Shaping an antibody Fv against a mycobacterial ESAT-6-like protein

A helical surface rich in glutamate, arginine and glutamine is difficult to grip, because its polar groups are already well served by water. The site on this ESAT-6-like protein from Mycobacterium combines such a surface with a loop bearing aromatic side chains. A binder must fit both while replacing the hydrogen bonds of the water it displaces.

Target sequence: MKMGQVALSPEQAQQTLSNIEEQVRQVKSRQQDMRLRAEEMIQSSWHGGQARRFGEAMQAHDEDLTAVSNELDHVVAEARDKAKQIEQQAM

Starting antibody Fv: VH: QVQLVQSGAEVKKPGASVKVSCKASGYTATFLGIHWVRQAPGQGLEWMGYITPLRGKTNYHQNFKDRVTMTRDTSISTAYMELSRLRSDDTAVYYCARLKIYAGGFGVLGPWGQGTTVTVSS VL: DIVMSQSPSSLSASVGDRVTITCKSSQSLLDSDDGDNFLAWYQQKPGKSPKLLIYWADELASGVPDRFSGSGSGTDFTLTISSLQPEDFATYYCQQFYGPPTFGQGTKLEIK

Co-folded model of the target and the binder:
């Protein structure tokens, strides 16, 4: 065993994957909630001179969250591959 | 990015109703606010109204207020537009579109659905 | 409703031409506090849904070629295509979003 490495059991690998997947679901859920609440507020009640700046800020935040969500999808895919590898080695 | 897929073409008789569906899919396939716009053959675009995403509040153009109902089913990310007491001049392509940018209660539209042709003939 | 009037109703032009299309609104679309104009331009090809080109009068939408530009303020607005391409054959609409959306009647651009 190399110094600083931790070997995961198949059970530990699956628990780690589950935790990662849950955190990614929570990030995506918060992004969705932000979009829905902002759109509801603006379409229901907001008028006046700040509309362009608010819309630009919301679009920028949305693009940032999408980029993070896409990166997290790559992390999940990599974790699934690792968990599969650990399961195959245990067989 | 969101994609909007609409139900298929309809042929109706005067006096009937039509209900067009618009299903959202994509990264955040959600029940975002949906605008409805129609286009009669060889004519321009006519805004009909919108429905908000969380509370389902509607704002209808006065020309349609007594005949149109806009609803949504958030569990399947689908919006509906129903137009009753159809007349021959309701023959048009009906589009759904989502709000592209925020600007008060109104804004620019995109993306758009592919359109649903409704033909009203006697 | 805010009435939007486009000119011309149609035009023919050759590839490489500079094309301008005008749009007039029945009331000002300018927010005097922020200087923003609540105007958008759309392109619609036959059998297709509209595609956003420009919003806030002069801001190019993502993925739109830079040969398209918008200008104007208040009640008078212009869409310009600096060097016409074969794929630009379409009908163009202006739209105000100061109030409940209304569209111009459209300008049909034919490529010779």
């Amino acid at each position: 065993m190399k110094m600083g490495q931790v070997a995961l059991s198949p059970e530990q690998a699956q628990q780690t994957l589950s935790n990662i997947e849950e955190q990614v679901r929570q990030v995506k859920s918060r992004q969705q909630d932000m979009r829905l609440r902002a759109e509801e507020m603006i379409q229901s009640s907001w008028h006046g001179g700040q509309a362009r700046r608010f819309g630009e800020a919301m679009q920028a935040h949305d693009e940032d969250l999408t980029a993070v969500s896409n990166e997290l999808d790559h992390v999940v895919a990599e974790a699934r591959d690792k968990a599969k590898q650990i399961e195959q080695q245990a067989m | 990015q969101v994609q909007l897929v609409q139900s298929g073409a309809e042929v109706k008789k005067p006096g009937a109703s039509v209900k067009v569906s618009c299903k959202a899919s994509g990264y955040t396939a959600t029940f975002l606010g949906i605008h409805w716009v129609r286009q009669a053959p060889g004519q321009g675009l006519e805004w009909m109204g919108y429905i908000t995403p969380l509370r389902g509040k509607t704002n209808y153009h006065q020309n349609f207020k007594d005949r149109v109902t806009m609803t949504r089913d958030t569990s399947i990310s689908t919006a509906y537009m129903e137009l009753s007491r159809l007349r021959s001049d309701d023959t048009a392509v009906y589009y759904c579109a989502r709000l592209k940018i925020y600007a008060g209660g109104f804004g620019v539209l995109g993306p758009w659905g592919q359109g649903t042709t409704v033909t009203v003939s006697s | 409703d805010i009435v939007m009037s486009q000119s011309p109703s149609s035009l023919s032009a050759s590839v490489g031409d500079r094309v301008t299309i005008t749009c007039k609104s029945s009331q000002s679309l300018l927010d005097s506090d922020d200087g923003d104009n609540f105007l958008a331009w759309y392109q619609q090809k036959p059998g297709k849904s509209p595609k956003l080109l420009i919003y806030w009068a002069d801001e190019l939408a993502s993925g739109v070629p830079d040969r398209f530009s918008g200008s104007g303020s208040g009640t008078d607005f212009t869409l310009t295509i600096s060097s016409l391409q074969p794929e630009d054959f379409a009908t163009y609409y202006c739209q105000q979003f100061y109030g409940p959306p209304t569209f111009g009647q459209g300008t049909k651009l034919e490529i010779k």

All structures here are computed models, and the binding outcomes are predictions drawn from them, not measurements. Binder residues are marked HC for heavy chain or LC for light chain and are numbered sequentially along each chain, not by an antibody scheme. Each candidate is made from and compared with the reference, the best design so far.

1. The first candidate combines HC Ile101→Leu in CDR-H3 with LC Gly99→Glu in CDR-L3. The starting design has no reliable placement on the target, so the old contacts are unknown. For binding, the pair is predicted to be beneficial, and it becomes the reference. HC Leu101 rests against target Arg35, while LC Glu99 finds no lasting partner. Leucine may fit the hydrocarbon stretch of the arginine better, though neither edit is tested alone.

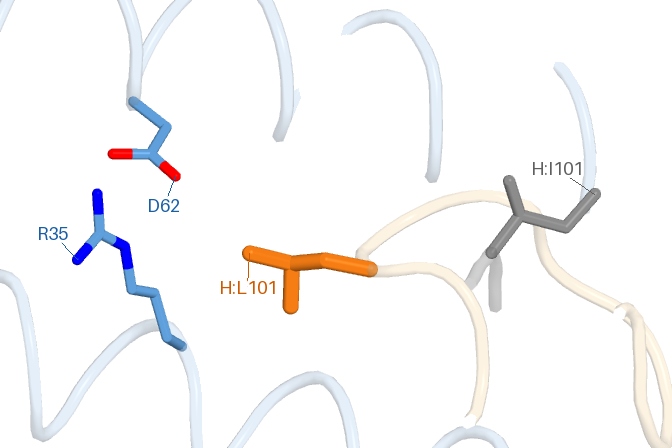
HC Ile101→Leu near target Arg35 and Asp62, with the old binder laid onto the new pose, the old side chain gray, the new one orange and target residues blue. The close-ups each come from a single predicted structure, whose polar contacts are dashed; the description keeps to bonds found in a majority of the models.

2. Next come HC Ala29→Tyr, Pro53→Ala, Leu99→Thr and Leu101→Ile. HC Ala29 has no stable contact, HC Pro53 lies against target Glu39 and Glu40, HC Leu99 against Glu39 and Gln43, and HC Leu101 against Arg35. The binder bearing these edits is predicted to stick worse than the reference, which stays. It no longer settles into a dependable pose. The return of isoleucine may contribute, but any of the four edits could be responsible.

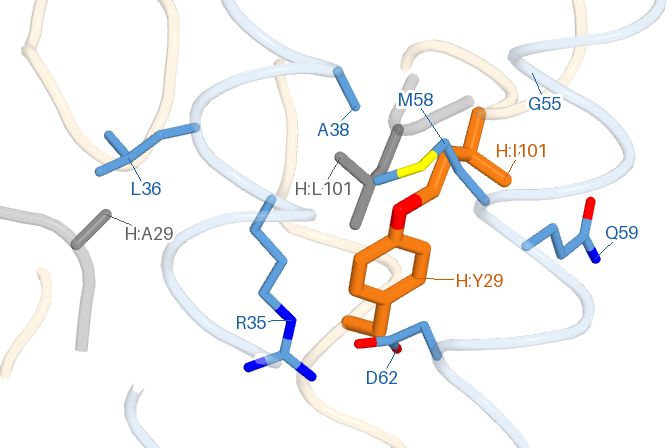
HC Leu101→Ile and Ala29→Tyr, with target residues including Arg35, Leu36 and Ala38.

3. HC Leu54→Ala shortens a CDR-H2 residue that touches target Leu36, Arg37 and Glu40 and hydrogen-bonds to Glu40 through its backbone. Carrying this edit, the binder forms a modelled interaction weaker than that of the reference, so leucine stays. The placement becomes uncertain. Alanine still has the backbone group needed for the bond, which suggests that a lone methyl gives this loop too little support.

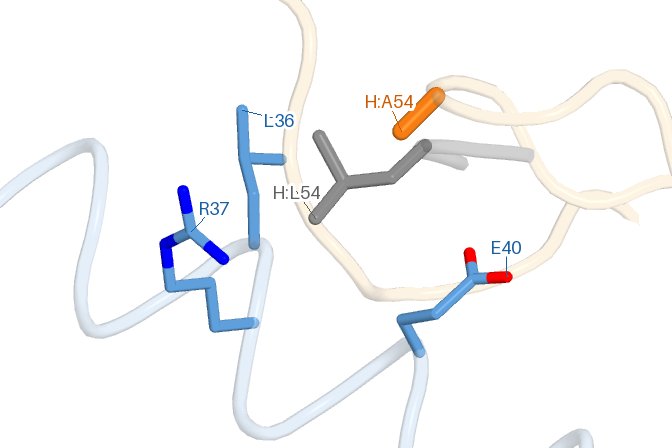
HC Leu54→Ala laid onto the earlier pose, beside target Leu36, Arg37 and Glu40.

4. HC Phe106→Gly removes a CDR-H3 ring that leans on target His47. With this edit applied, predicted binding is enhanced, and the candidate becomes the reference. HC Gly106 only grazes target Ile42, Gln43 and Trp46. HC Leu54 also loses target Leu36, and HC Tyr102 loses its contact with Arg35 and its hydrogen bond to Asp62. These contacts do not explain the gain, which might come from relieved crowding or a freer backbone.

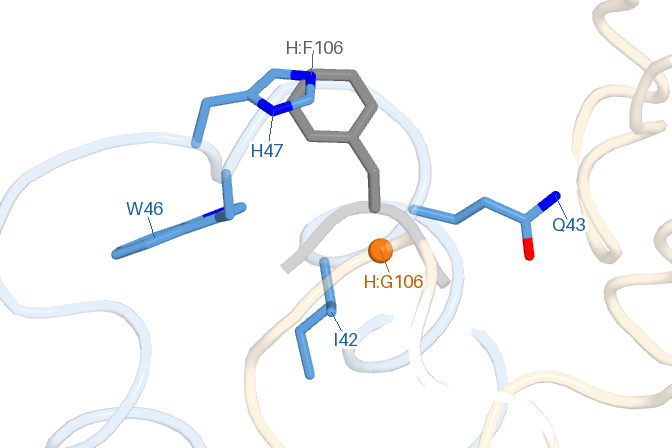
HC Phe106→Gly among target Ile42, Gln43, Trp46 and His47.

5. HC Tyr102→Thr and Gly105→Trp redistribute bulk in CDR-H3. The tyrosine lies along target Gly55, Met58, Gln59 and Asp62, and the glycine brushes Ile42. For binding, the pair is predicted to be strongly detrimental and is dropped. No trustworthy pose emerges. Threonine probably cannot span the surface that tyrosine covers, and tryptophan may lack room, but the two effects cannot be separated.

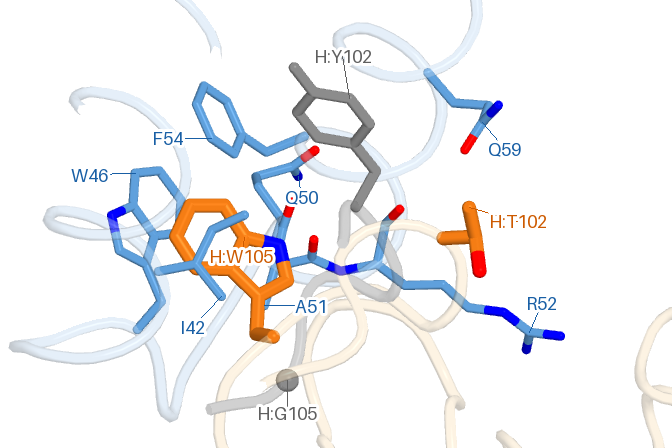
HC Tyr102→Thr and Gly105→Trp laid onto the earlier pose, with target residues including Ile42, Trp46 and Gln59.

6. HC Arg55→Gln removes a positive charge from a CDR-H2 residue that rests on target Glu40 and bonds to it through the backbone. The binder bearing this edit is expected to stick about as well as the reference, which is retained. Glutamine keeps both contacts, so the charge appears dispensable even beside a glutamate.

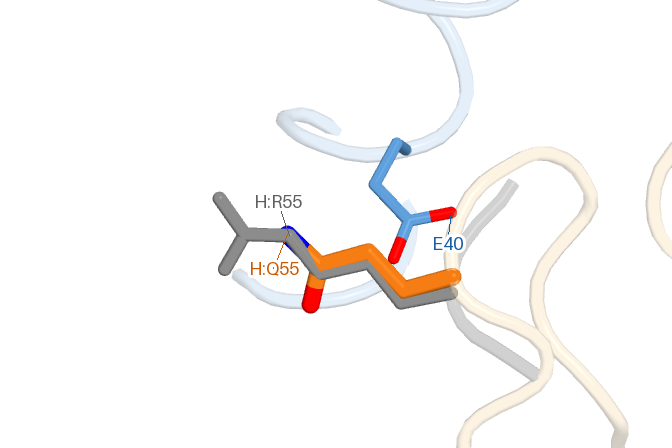
HC Arg55→Gln beside target Glu40.

7. This candidate joins HC Thr52→Ser, Pro53→Leu and Arg55→Val in CDR-H2 with LC Asp36→Glu in CDR-L1. All three HC residues touch target Glu40, with HC Thr52 and Arg55 hydrogen-bonding to it, while LC Asp36 forms a salt bridge with target Arg52. Carrying these edits, the binder forms a far weaker predicted interaction than the reference and is set aside. Its placement is unresolved. Reshaping three close neighbours may disturb the fit around Glu40, and the longer acid may misalign the salt bridge.

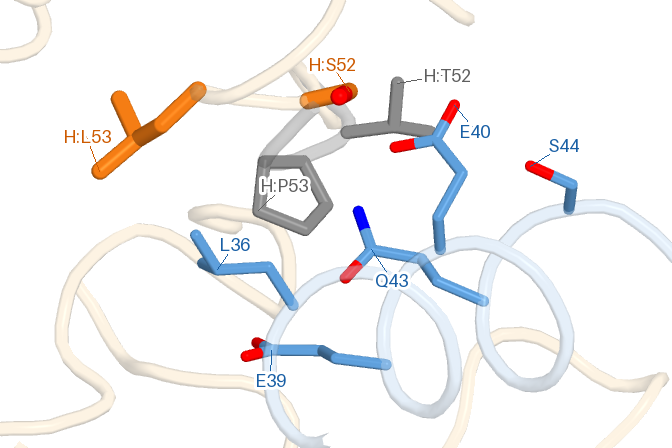
HC Thr52→Ser and Pro53→Leu laid onto the earlier pose, near target Glu39, Glu40 and Gln43.

8. HC His35→Asp in CDR-H1 accompanies HC Gly106→Leu. Both old residues lightly touch target Gln43, and the glycine also skims Ile42 and Trp46. With these edits applied, computed binding is greatly reduced, and the reference stands. The model offers no reliable new contacts. A partly buried charge or renewed bulk in CDR-H3 could each be costly.

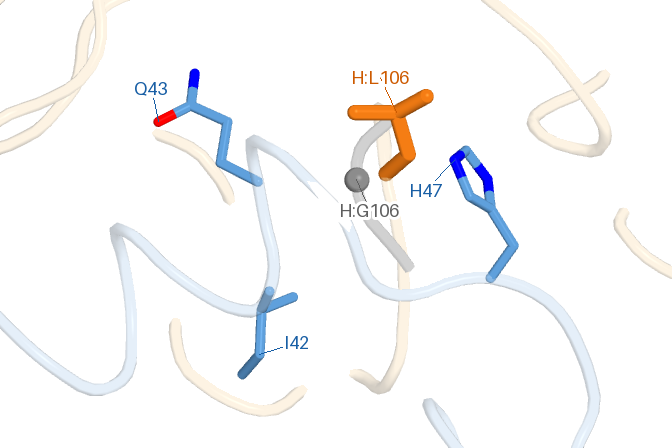
HC Gly106→Leu near target Ile42, Gln43 and His47.

9. HC Leu54→Asp puts an acid where leucine meets target Arg37 and Glu40. For predicted binding, the edit is roughly neutral, and it is not adopted. Aspartate touches target Leu36 and Glu40 and preserves the backbone bond, while LC Asp36 gains a salt bridge to target Arg53. Since aspartate serves where alanine does not, size or branching may matter more here than hydrophobicity.

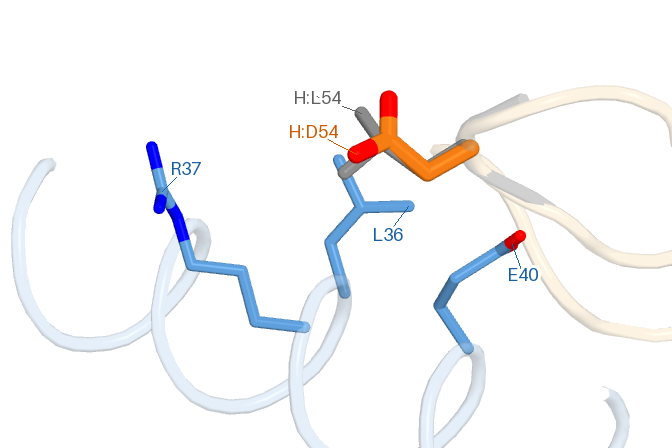
HC Leu54→Asp beside target Leu36, Arg37 and Glu40.

10. HC Lys57→Arg exchanges basic residues at a CDR-H2 position that just reaches target Glu40. The binder bearing it is predicted to hold about as well as the reference, so lysine stays. Arginine makes the same marginal contact, probably too peripheral for its extra hydrogen-bond donors to count.

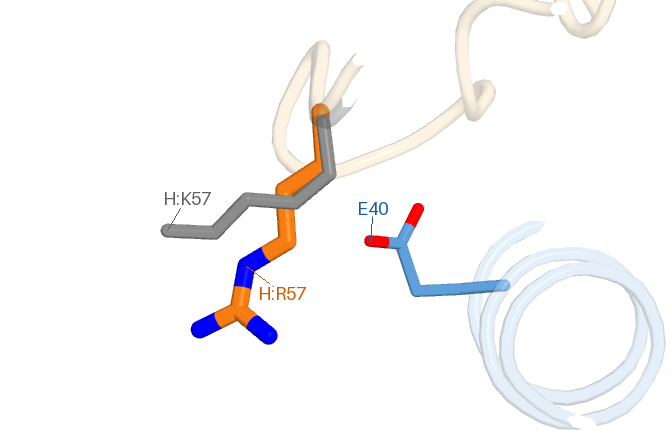
HC Lys57→Arg near target Glu40.

11. HC Gly33→Thr, Arg55→Tyr, Leu99→Tyr and Gly106→Leu arrive together. The backbones of HC Gly33 and Arg55 bond to target Glu39 and Glu40 respectively, and HC Leu99 sits against Ile42 and Gln43, which HC Gly106 grazes. Carrying these edits, the binder forms a weaker modelled interaction than the reference and is discarded. Both backbone bonds give way to faint contacts, HC Tyr99 meets target Glu39 and Ile42, and HC Leu106 brushes Gln43. HC Tyr102 regains target Arg35, but HC Tyr50 and Thr52 lose their bonds to Gln43 and Glu40. Added bulk plausibly pushes this polar network apart.

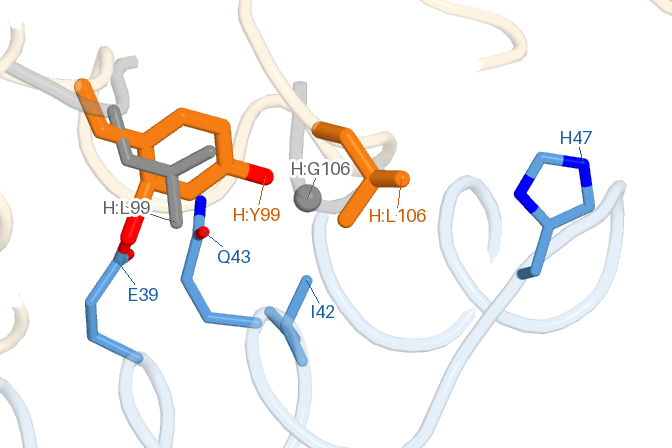
HC Leu99→Tyr and Gly106→Leu with target Glu39, Ile42, Gln43 and His47.

12. HC Pro53→Ala, Arg55→Gln and Leu99→Ile are combined with LC Phe38→Tyr. On the target, the proline touches Glu39 and Glu40, the arginine Glu40, the leucine Ile42 and Gln43, and the phenylalanine His47. With these edits applied, binding is expected to be enhanced, and all four enter the reference. HC Ala53 makes a backbone bond to target Glu39, HC Ile99 rests on that glutamate, and HC Gln55 keeps the Glu40 contacts. LC Tyr38 retains target His47 and bonds to the backbone of Gly48. HC Thr30 gains target Gln32 and Arg35, although some contacts lapse, including the HC Leu54 backbone bond. New donors may explain the gain, since alanine has the amide hydrogen that proline lacks and tyrosine adds a hydroxyl, but neither edit is isolated.

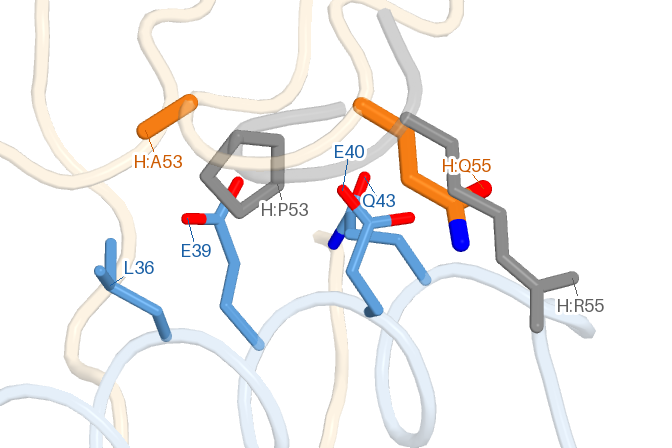
HC Pro53→Ala and Arg55→Gln with target Leu36, Glu39, Glu40 and Gln43.

13. LC Phe97→Thr and Pro101→Arg alter CDR-L3, where the proline presses on target Trp46 and the phenylalanine skims it. For binding, the pair is computed to be highly detrimental and is rejected. LC Thr97 has no steady partner, and LC Arg101 only brushes target Gln43. HC His35, Trp47 and Tyr50 all lose target Trp46, while HC His35 and Tyr102 pick up helical contacts. The likely cause is disruption of the pocket that both chains form around the tryptophan.

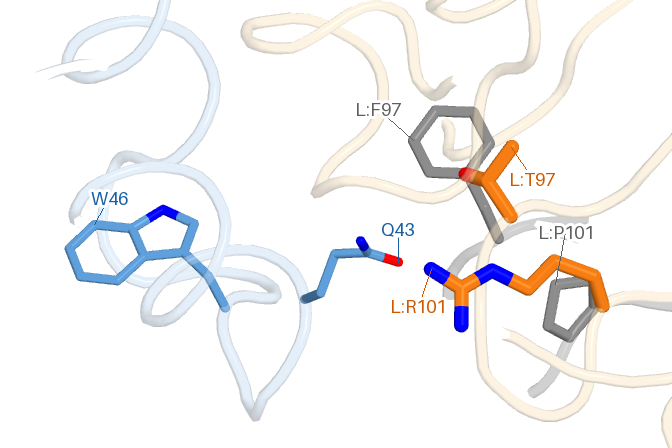
LC Pro101→Arg and Phe97→Thr near target Gln43 and Trp46.

14. HC Gln55→His places a ring where glutamine touches target Glu40 and bonds to it through the backbone. The binder bearing it is predicted to stick about as well as the reference, which keeps glutamine. Histidine preserves those contacts and adds a side-chain bond to Glu40, and HC Leu54 regains target Arg37. The extra bond may merely replace one with water.

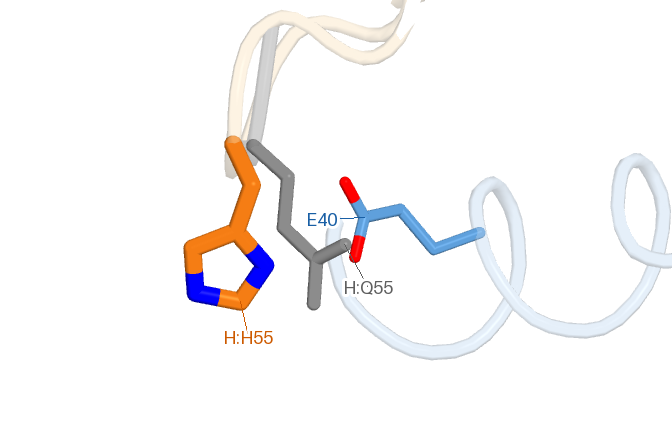
HC Gln55→His beside target Glu40.

15. HC Ala29→Tyr, Ile99→Thr and Gly106→Phe are joined by LC Glu99→Gly. In this reference, HC Ala29 has no stable contact, HC Ile99 touches target Glu39, the HC Gly106 backbone bonds to Gln43, and LC Glu99 grazes Trp46. Carrying these edits, the binder forms a far weaker predicted interaction than the reference, which stays. HC Tyr29 brushes target Gln32, HC Thr99 adds a bond to Gln43, HC Phe106 meets Ser45, and LC Gly99 has no lasting contact. HC His35 and Trp47 lose target Trp46, and HC Tyr50 loses its bond to Gln43. These losses probably outweigh the new contacts, though no single edit can be blamed.

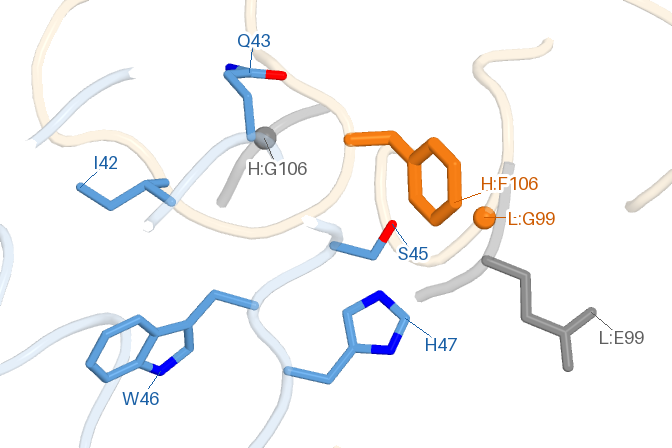
HC Gly106→Phe and LC Glu99→Gly with target residues including Gln43, Ser45 and Trp46.

The best design overall is candidate 12: VH: QVQLVQSGAEVKKPGASVKVSCKASGYTATFLGIHWVRQAPGQGLEWMGYITALQGKTNYHQNFKDRVTMTRDTSISTAYMELSRLRSDDTAVYYCARIKLYAGGGGVLGPWGQGTTVTVSS VL: DIVMSQSPSSLSASVGDRVTITCKSSQSLLDSDDGDNYLAWYQQKPGKSPKLLIYWADELASGVPDRFSGSGSGTDFTLTISSLQPEDFATYYCQQFYEPPTFGQGTKLEIK

It carries HC Pro53→Ala, Arg55→Gln, Leu99→Ile, Ile101→Leu and Phe106→Gly, with LC Phe38→Tyr and Gly99→Glu. Its predicted binding is far better than that of the start, and its interface is modelled with moderate confidence.

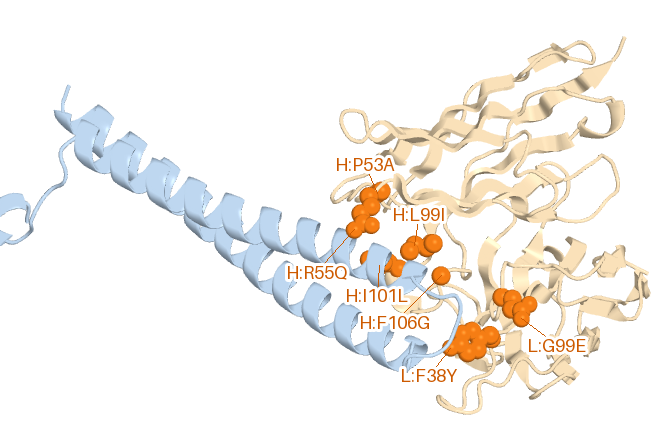
The whole final complex, with the target pale blue, the binder pale orange and side chains that differ from the start as orange spheres.

The predictions favor a binder that meets target Glu39, Glu40 and Gln43 with well-placed hydrogen bonds, supplied by the backbones of HC Gly33, Ala53, Gln55 and Gly106 and the hydroxyls of HC Tyr50 and Thr52. Glycine over phenylalanine at HC 106 is the only gain traced to a single edit. HC 54 accepts leucine or aspartate but fares worse as alanine, while HC 55 accepts arginine, glutamine or histidine.

The favored model also encloses target Trp46 with HC His35, Trp47 and Tyr50 and LC Pro100 and Pro101. Aliphatic HC Leu101 lies between target Arg35 and Ile42, aromatic HC Tyr102 covers Met58, Gln59 and Asp62, and LC Tyr38 and Tyr98 hold His47. The acids LC Asp36, Asp58 and Glu59 pair with target Arg52. Judging from combined edits, the predictions discourage added bulk near the target glutamates, a smaller HC 102 paired with a larger HC 105, and charged replacements for HC His35 or LC Pro101 in the tryptophan pocket.